Replacements in an antibody Fv against Cyanidium caldarium ycf53

The starting design was an antibody Fv that sat mainly against loops of ycf53, an uncharacterized protein from Cyanidium caldarium. Every structure and binding outcome here was computed, with no affinity measurement behind it.

Target sequence: MNRIRFISLILNLDSCDSNIQEYSRLAYVHDLNKLMDENFVSLLLIILKLAKNSKRLQPTYHNVYLFNLLKSYALSEIDGYVLGHFSRGFVNTLMHYKNAQYETLESLLSANNFFEANKFTQQILLELAGEQSKQRNWMYFTDVHSINHQSVSDLNHLWELYSQGNFGFSIQKRIWISVNKNWKKFWKKIGWINSNSKWLKYPGEFMWAVNAPPGHLPLFNQLRGVYVLEFIFDYYL

Starting design: VH: QVQLVQSGAEVKKPGASVKVSCETSGYTFTSYGISWVRQAPGHGLEWMGWISAYNGDTNYAQKLQGRVTMTTDTSTSTAYMELRSLRSDDTAVYYCARDEWFGEYYFDYWGQGTLVTVSS VL: DIQMTQSPSSVSASVGDRVTITCRASQGISSWLAWFQHKPGKAPKLLIYAASSLQSGVPSRFSGSGSGTDFTLTISSLQPEDFATYYCQQANSYPLTFGQGTRLEIK

This is the structural model for those sequences.
């Protein structure tokens, strides 16, 4: 990987390979660290600002990861100024999400705080499902019909982007379909039940990192049935 | 008013089985799990396992694996715990308690307890 | 299995005293610890969950603290009705395990 390739990826100019195999995403991460120095980081941040201002930039899990990496190297006044143009969060800024809670969710995801991001995701879903779900602190199965379609799509998009395509309801749906919608095979494949088909103990036995099984996060409480999750998969994604 | 009401005391001989019931009310039964906890005379609390009231999934303490069966009946909102091949050290008060897989609540409501005495 | 060790095994105290009971986990359990009060002939009662969160209906004289492996239950001003055995319980991983109990006796 060379520096021209990095500029192309951050600007989403290499679109024909943007959905190249999930497995190549991990190799991408390792190559980035070999090319970084302070001058290249500053150049990339300036390029990002210019691309944002031209409205050409669309978020991908590649450029989301790259932007987070660049933030860790930003050491100059110019870098601080450029980063300030993304103060609402990289994805929120580019996509103009209307729900202010998605700024908080993005902040948690960008910090790799998957535990708190998962808790906050459950709170968002309860509020979207209506006042009775919020007051009960859980969603009755008919409440899911009140959730706005775009809100679920935006929520899922943040999870996909900040997990390098490893997490999100859409990833879970794909896995669920791949096992012919068999719930027990699905739960085992996403790592919610162990090799003995026993539920993991929340929260300590779950994995709160991007190296968890594909589809591991966000969690959804299965003690209250599969209807809500099945409805999300069938009708909102 | 969440309430868990257990079946009455039982006296059993070694080698027999016992089935304790836990009838629930005041909440949506299928939205929570039920854990079973016991206390032998002069001893502390011991978790035995739990069951999901939604789909019947279980997780048993390894010590009891093979001797315990937990079940539910959603039509009566009742959980059951059956302990087989009883021994004298199974003499205890048996409790059911409401449990939540994702919740931060740790056995928030309990049954009144059922004394099971195993003696020859 | 995560072993939970309580200290002391028993304590005698007078009404109005501040009482502290400790609980140690054999490995890190973050904040996933509960405290229960158990009186003879009654069901156990949840006092504290998530190490420090007070259960609804529990008097404010009860408080919990700690994280990782070391946890504390505190009764700020002991009342006659607080005579009981107290148990900590880890909720980090299966199997769920309890401490051996601390018996609180009123002088």
């Amino acid at each position: 990987m060379n520096r021209i390739r990095f500029i192309s990826l951050i600007l989403n100019l290499d679109s024909c390979d943007s959905n190249i195999q999930e497995y190549s995403r991990l190799a991408y991460v390792h190559d980035l660290n070999k090319l970084m120095d302070e001058n290249f980081v500053s150049l990339l941040l300036i390029i990002l600002k210019l691309a944002k201002n031209s409205k050409r930039l669309q978020p991908t899990y590649h450029n989301v990861y790259l932007f987070n990496l660049l933030k860790s190297y930003a050491l100059s006044e110019i870098d601080g100024y450029v980063l300030g143009h993304f103060s609402r969060g990289f994805v929120n800024t580019l996509m103009h999400y209307k729900n202010a809670q998605y700024e908080t969710l993005e902040s948690l995801l960008s910090a790799n705080n998957f535990f708190e991001a998962n808790k906050f995701t459950q709170q968002i879903l309860l509020e979207l499902a209506g006042e009775q779900s919020k007051q009960r602190n859980w969603m009755y199965f008919t409440d899911v019909h009140s959730i706005n379609h775009q809100s679920v799509s935006d929520l899922n998009h943040l999870w996909e982007l900040y997990s390098q395509g490893n997490f999100g309801f859409s990833i879970q749906k794909r896995i669920w379909i791949s096992v012919n919608k068999n719930w027990k095979k699905f739960w085992k494949k996403i790592g919610w039940i162990n090799s003995n088909s026993k539920w993991l103990k929340y929260p300590g036995e779950f994995m709160w990192a991007v190296n968890a099984p594909p589809g591991h996060l966000p969690l959804f409480n299965q003690l209250r049935g599969v209807y809500v999750l099945e409805f999300i998969f069938d009708y909102y994604l | 008013q969440v309430q868990l009401v257990q079946s009455g005391a039982e006296v059993k001989k070694p080698g027999a089985s016992v089935k304790v019931s836990c009838e629930t009310s005041g909440y949506t039964f299928t939205s929570y799990g039920i854990s079973w906890v016991r206390q032998a005379p002069g001893h502390g609390l011991e978790w035995m396992g739990w069951i999901s009231a939604y789909n019947g999934d279980t997780n048993y303490a390894q010590k009891l694996q093979g001797r315990v069966t937990m079940t539910t009946d959603t039509s009566t909102s009742t959980a059951y715990m059956e302990l087989r091949s009883l021994r004298s050290d199974d003499t205890a008060v048996y409790y059911c308690a409401r449990d939540e897989w994702f919740g931060e609540y740790y056995f928030d409501y309990w049954g009144q307890g059922t004394l099971v005495t195993v003696s020859s | 299995d995560i072993q939970m060790t309580q200290s002391p095994s028993s304590v005698s105290a007078s009404v109005g005293d501040r009482v502290t009971i400790t609980c140690r986990a054999s490995q890190g359990i973050s904040s996933w610890l509960a405290w229960f009060q158990h009186k003879p002939g009654k069901a156990p009662k949840l006092l504290i969950y998530a190490a420090s969160s007070l259960q609804s209906g529990v008097p404010s004289r009860f408080s919990g603290s700690g994280s990782g492996t070391d946890f504390t239950l505190t009764i700020s001003s002991l009342q006659p009705e607080d005579f009981a055995t107290y148990y900590c319980q880890q909720a980090n991983s299966y199997p769920l395990t309890f401490g051996q109990g601390t018996r609180l006796e009123i002088k």

Numbering is sequential along each chain and follows no antibody scheme. At the centre, VH W101 and F102 lay among target W199, Y202, F206, L219, N221 and L223. VH E100 and E104 formed salt bridges with target R224 and K119, respectively. The first two VH loops reached target W138, W199 and L223, while VL covered the target loop from K201 to E205.

Scoring of VH S31→E + G33→D placed its predicted binding far below the starting design's. VH S31 had rested against target W138 and R224, while VH G33 had no stable contact. The mutant could not be placed reliably. A charge where glycine had left little room may have disturbed the loop.

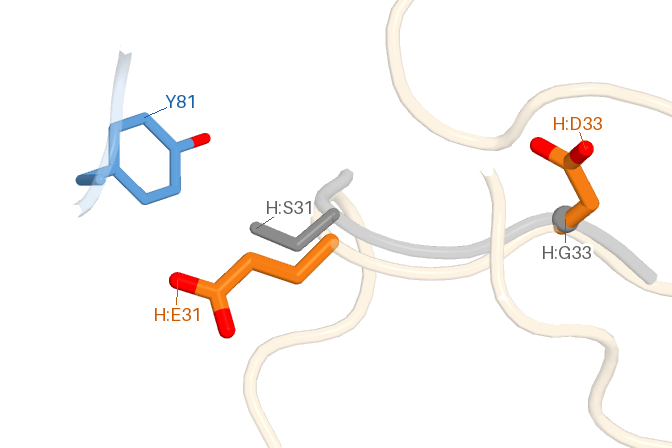
VH S31→E + G33→D near target Y81, with the old binder laid onto the new pose, old side chains gray, new ones orange and target residues blue. Only one of the repeated predictions is pictured each time, with dashes for its possible hydrogen bonds; the description keeps to bonds found in a majority of the models.

The VH E104→S + Y105→G mutant was predicted to be a far weaker binder than the starting design. It gave up the acid that had paired with target K119, and its position became uncertain. VH Y105 had made no lasting contact, but a glycine there may have loosened CDR-H3.

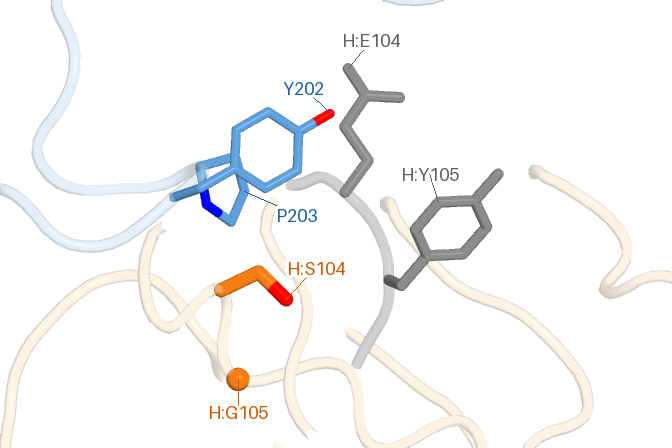
VH E104→S + Y105→G near target Y202 and P203, with the old binder overlaid on the new pose.

The short version for VH Y105→D + Y106→A + Y109→I was better predicted binding. None of these CDR-H3 positions held a steady target contact before or after, so contacts did not explain the gain. This mutant became the current lead.

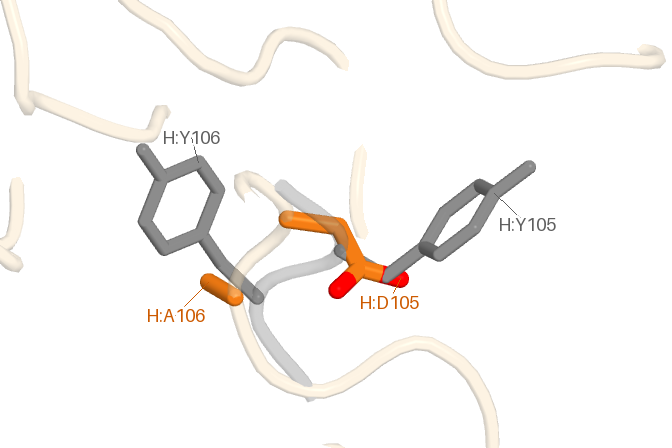
VH Y105→D + Y106→A, with the old binder overlaid on the new pose and no target residue close enough to draw.

Given VL S93→Y + Y94→K + L96→W, the current lead was expected to bind far worse. VL S93 had touched target E205, and VL Y94 and L96 had flanked target K201. No dependable pose remained. Lysine beside lysine could have been repulsive, and the added rings could have crowded the site.

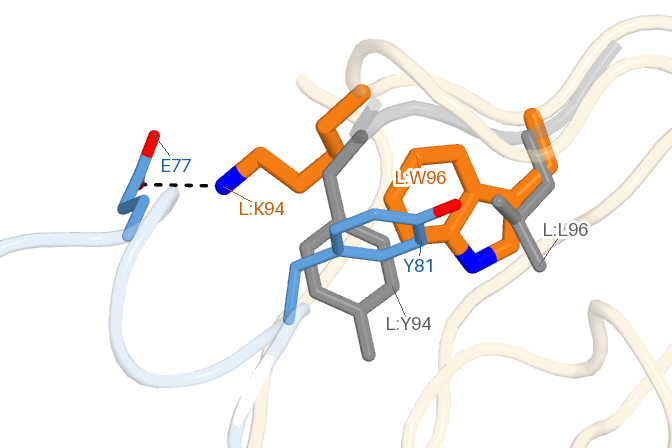
VL Y94→K + L96→W near target E77 and Y81, with the old binder overlaid on the new pose.

The prediction for VH S31→E + F102→Y put it probably below the current lead. VH E31 added a hydrogen bond to target W138. VH Y102 lost contact with target Q122 but hydrogen-bonded to Q222 and the F220 backbone. These bonds may not have repaid the cost of taking polar groups out of water.

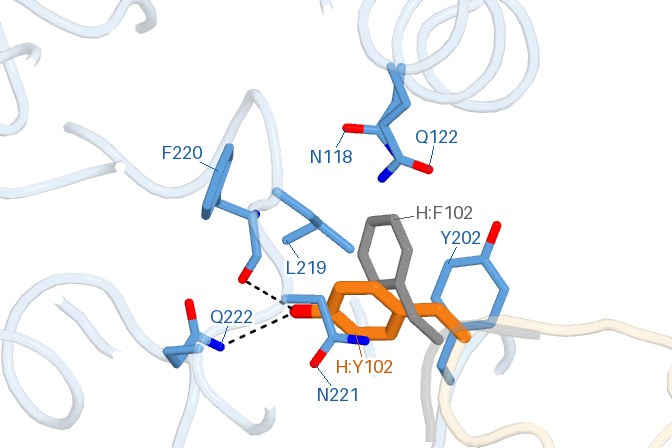
VH F102→Y among target N118, Q122, Y202, L219, F220, N221 and Q222.

The VH Y54→W + VL S93→Y mutant was modelled as a far weaker binder than the current lead. VH Y54 had lain along target L223, R224 and G225, and VL S93 against target E205. Both side chains grew, perhaps beyond the room available, but without a reliable pose neither could be singled out.

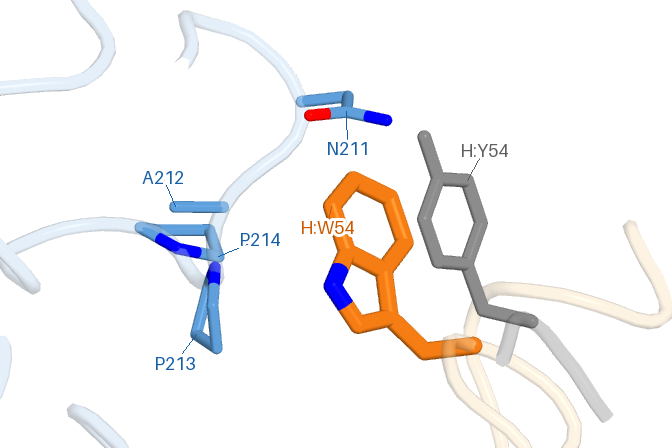
VH Y54→W near target N211, A212, P213 and P214, with the old binder overlaid on the new pose.

For VH N59→D + VL A91→D + VL S93→R, the prediction in short was better binding. VL A91 had held target K201 through its backbone, whereas the aspartate formed a salt bridge with it. VH D59 made firmer contact with target K198, and VL R93 stayed against target E205. Each new charge faced an opposite one, which plausibly helped, and all three were carried forward.

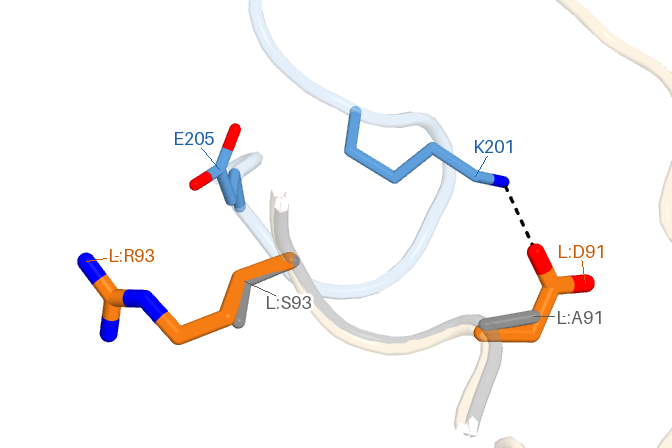
VL A91→D + S93→R with target K201 and E205.

With VH Y32→E + VL R93→D, the current lead was expected to bind far worse. VH Y32 had only grazed target W138 and R224, while VL R93 had leaned on target E205. The mutant found no settled placement. Repulsion between VL D93 and target E205 was one possible cause, and loss of the tyrosine's support for CDR-H1 another.

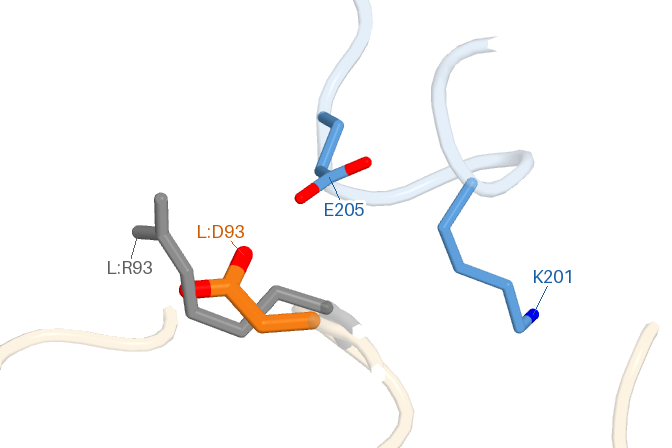
VL R93→D with target K201 and E205.

Scoring of VH G33→A + N55→F + D59→N left predicted binding about level with the current lead. VH N55 had just brushed target L223, whereas the phenylalanine reached target W187, Q222 and L223. Meanwhile VH N59 eased away from target K198, VH W50 lost target L223, and VH A33 made no stable contact.

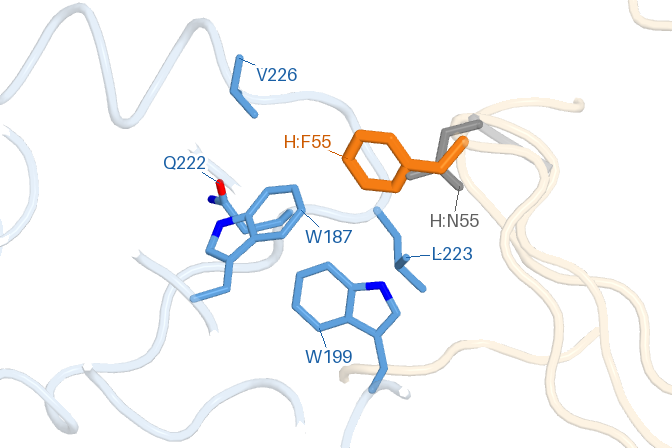
VH N55→F among target W187, W199, Q222, L223 and V226.

The VH N55→F + D59→N mutant was predicted to be a slightly stronger binder, and it became the current lead. VH F55 covered target W187 and L223, a nonpolar patch suited to an aromatic ring, while VH N59 only skimmed target K198 and W199. The preceding mutant differed solely by VH A33, suggesting a small cost for that methyl group.

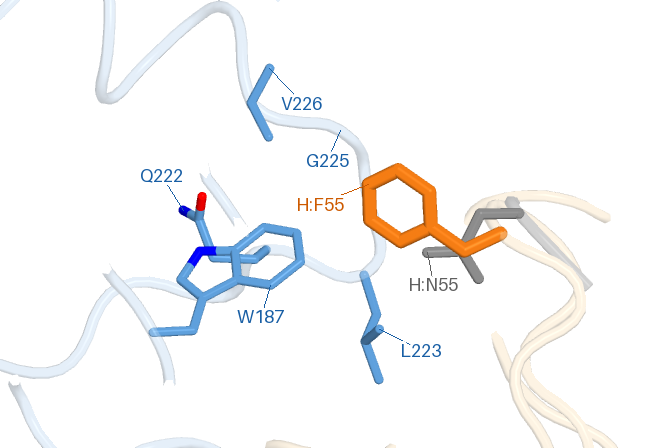
VH N55→F among target W187, Q222, L223, G225 and V226.

The short version for VL D91→Y was little or no predicted change. The salt bridge to target K201 gave way to ring contact with target P203. Elsewhere VH W101 gained target W192 and Q222, while VH S31 lost target W138. The salt bridge thus appeared replaceable, although the current lead kept its aspartate.

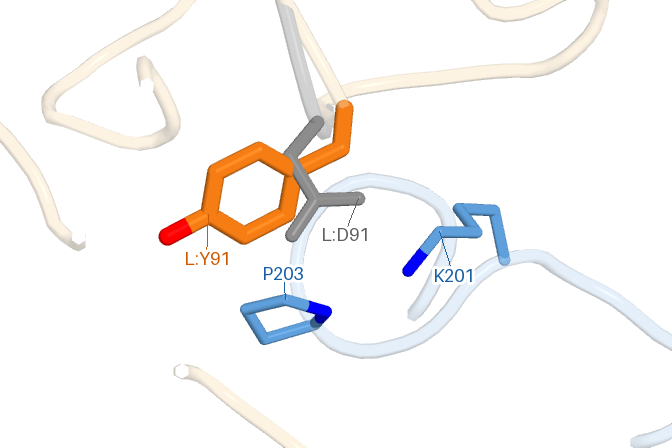
VL D91→Y with target K201 and P203.

Given VH G103→S + VH D105→N + VL D91→Y, the current lead was expected to bind about as before. VH S103 and VL Y91 only brushed the loop around target Y202, and VH N105 made no steady contact. Salt bridges to target K201 and R224 disappeared, while one formed between VL R93 and target E205, perhaps compensating in part.

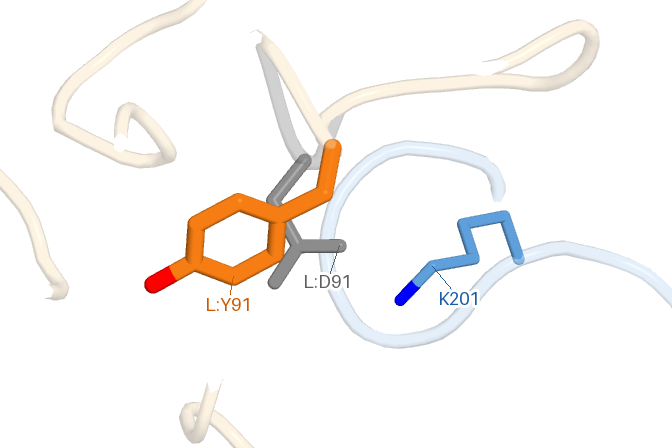
VL D91→Y beside target K201.

The prediction for VH G103→S + VL D91→Y placed it roughly level with the current lead. The serine made only glancing contact, and the tyrosine again gave up the salt bridge to target K201. New contacts from VH F102 to target F206 and from VH E104 to target F115 may have offset that loss.

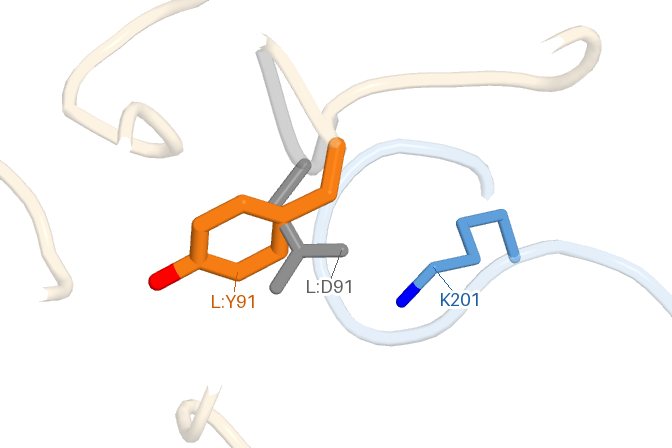
VL D91→Y and target K201.

The VH G33→A + F55→N mutant was computed to be a weaker binder than the current lead. The asparagine lost target W187 and scarcely reached L223, and VH W101 lost its hydrogen bond to the target L200 backbone. Uncovering the nonpolar patch probably hurt, though the alanine may have shared the cost.

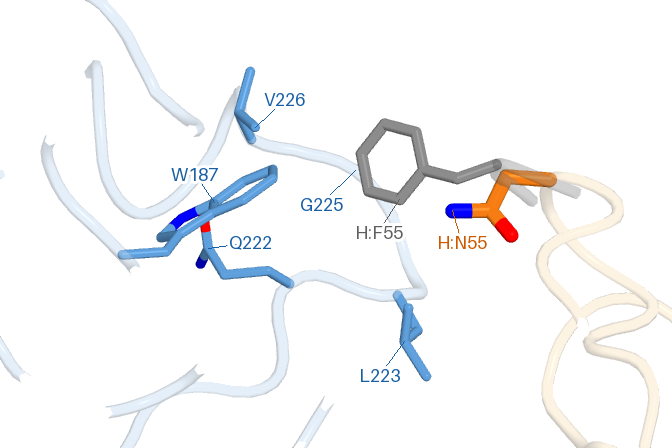
VH F55→N among target W187, Q222, L223, G225 and V226.

For VL W32→T, the prediction in brief was slightly better binding. The tryptophan had touched target F115 and P203, and threonine kept only P203. However, VL N92 gained a backbone-to-backbone hydrogen bond with target G204, which VL R93 now also touched. The smaller side chain apparently let CDR-L3 settle closer, and the replacement was kept.

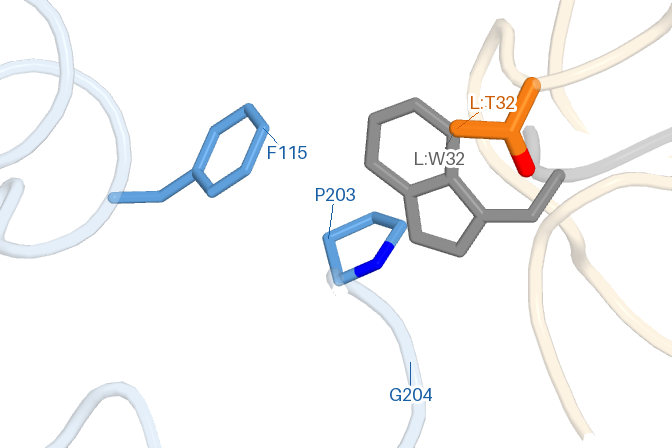
VL W32→T with target F115, P203 and G204.

With VH S35→H + VH F55→N + VL T32→W, the current lead was expected to bind far worse. The mutant removed the ring covering target W187 and L223, restored the bulk beside target P203, and had no trustworthy pose. VH S35 had made no steady target contact, but histidine there may have disturbed packing beneath the loops.

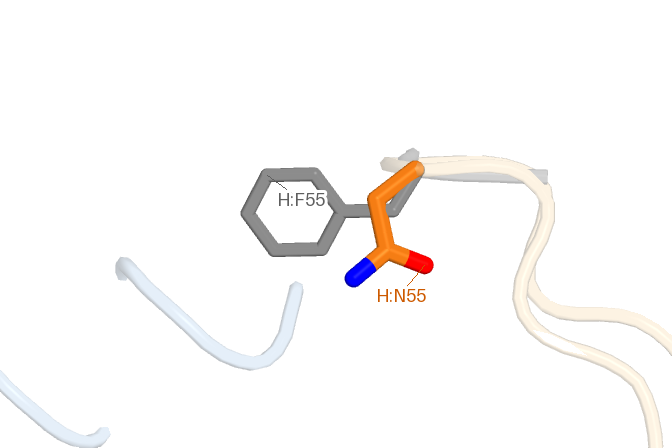
VH F55→N, with the old binder overlaid on the new pose and no target residue close enough to draw.

Scoring of VH F102→L put its predicted binding about level with the current lead. Leucine kept target Y202, L219 and N221, and traded Q122 for F206 and F220. The pocket seemed to accept nonpolar bulk with or without a ring. The phenylalanine stayed.

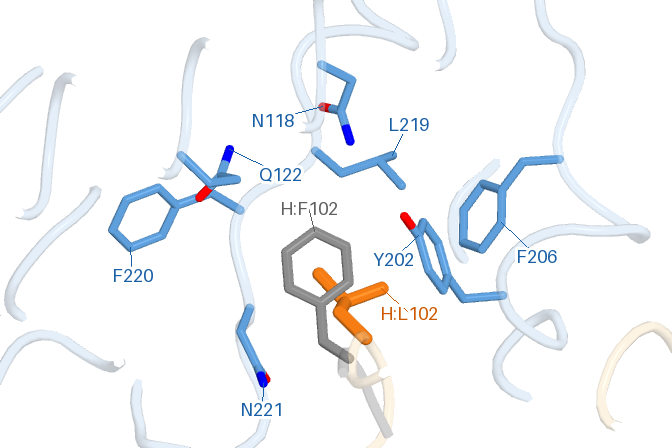
VH F102→L among target N118, Q122, Y202, F206, L219, F220 and N221.

The VH W101→L + F102→L mutant was predicted to be a weaker binder than the current lead. VH W101 had spanned target W199, F206, N221 and L223 and hydrogen-bonded to the L200 backbone, but leucine retained only L223. Since VH F102→L alone had been about neutral, the loss pointed to the missing indole, with its broad face and NH donor.

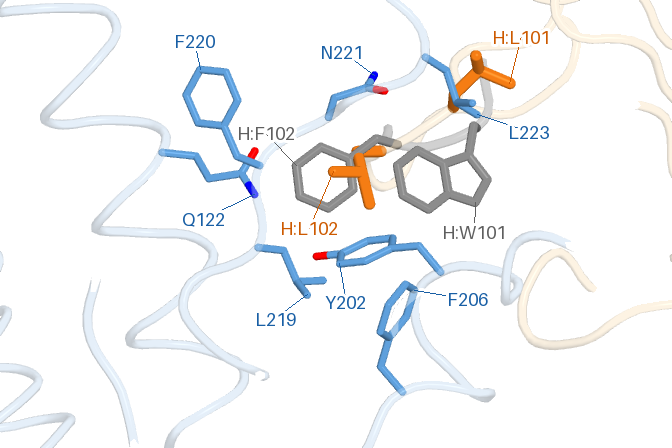
VH W101→L + F102→L among target Q122, Y202, F206, L219, F220, N221 and L223.

The short version for VH D105→N + VL T32→W + VL D91→Y was worse predicted binding. VL W32 regained target F115, but VL N92 and R93 let go of target G204. VL Y91 lacked the aspartate's hydrogen bond and salt bridge to target K201, and VH N105 had no stable contact. A looser hold on that target loop was the likely cause.

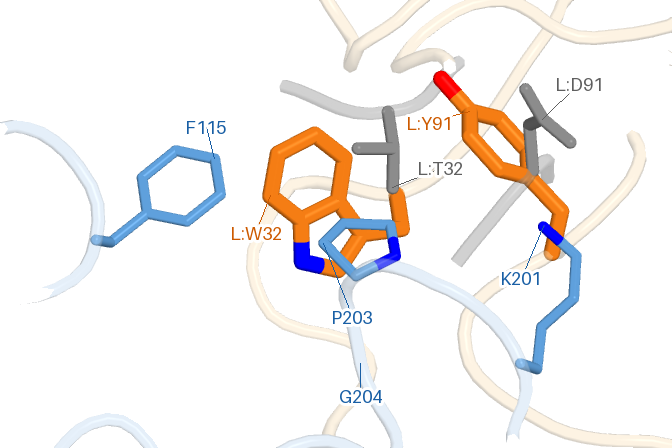
VL T32→W + D91→Y with target F115, K201, P203 and G204.

The best design overall was the lead established by VL W32→T. It differed from the start by VH N55→F + Y105→D + Y106→A + Y109→I and VL W32→T + A91→D + S93→R. Its interface was modelled with confidence, and it was predicted to bind far better than the starting design.

Final design: VH: QVQLVQSGAEVKKPGASVKVSCETSGYTFTSYGISWVRQAPGHGLEWMGWISAYFGDTNYAQKLQGRVTMTTDTSTSTAYMELRSLRSDDTAVYYCARDEWFGEDAFDIWGQGTLVTVSS VL: DIQMTQSPSSVSASVGDRVTITCRASQGISSTLAWFQHKPGKAPKLLIYAASSLQSGVPSRFSGSGSGTDFTLTISSLQPEDFATYYCQQDNRYPLTFGQGTRLEIK

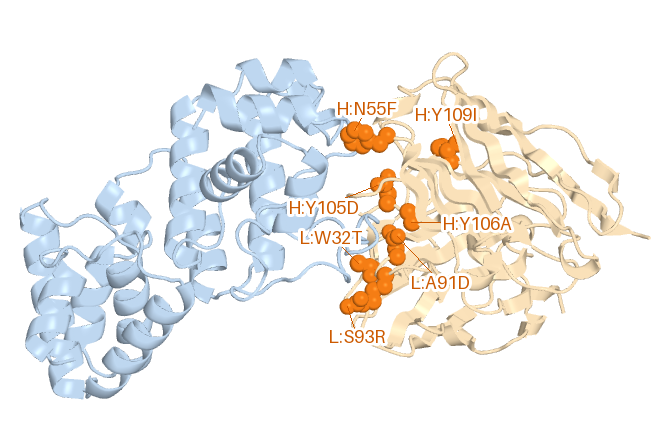
The whole final complex, with the target pale blue, the binder pale orange and side chains that differ from the start as orange spheres.

The predictions favored a nonpolar centre: tryptophan at VH 101 against target W199, F206 and L223, phenylalanine or leucine at VH 102 beside target Y202 and L219, and phenylalanine at VH 55 over target W187. Every lead also kept VH Y54 and the acids VH E100 and E104, which faced target R224 and K119, though none was tested alone. Replacing the tyrosines at VH 105, 106 and 109 was favored as a set, for reasons the contacts did not show.

Along the target loop from K201 to E205, the predictions favored a close backbone fit, with the smaller threonine at VL 32. VL D91 and R93 suited the local target charges, although tyrosine at VL 91 did about as well when tried alone. They argued against shrinking VH W101 or adding a side chain at VH G33. The combinations most to avoid included those that removed the acid at VH 104, put acids at VH 32 and VL 93, enlarged VH 35 or 54, or placed positive charge and extra bulk at VL 94 and 96 beside target K201.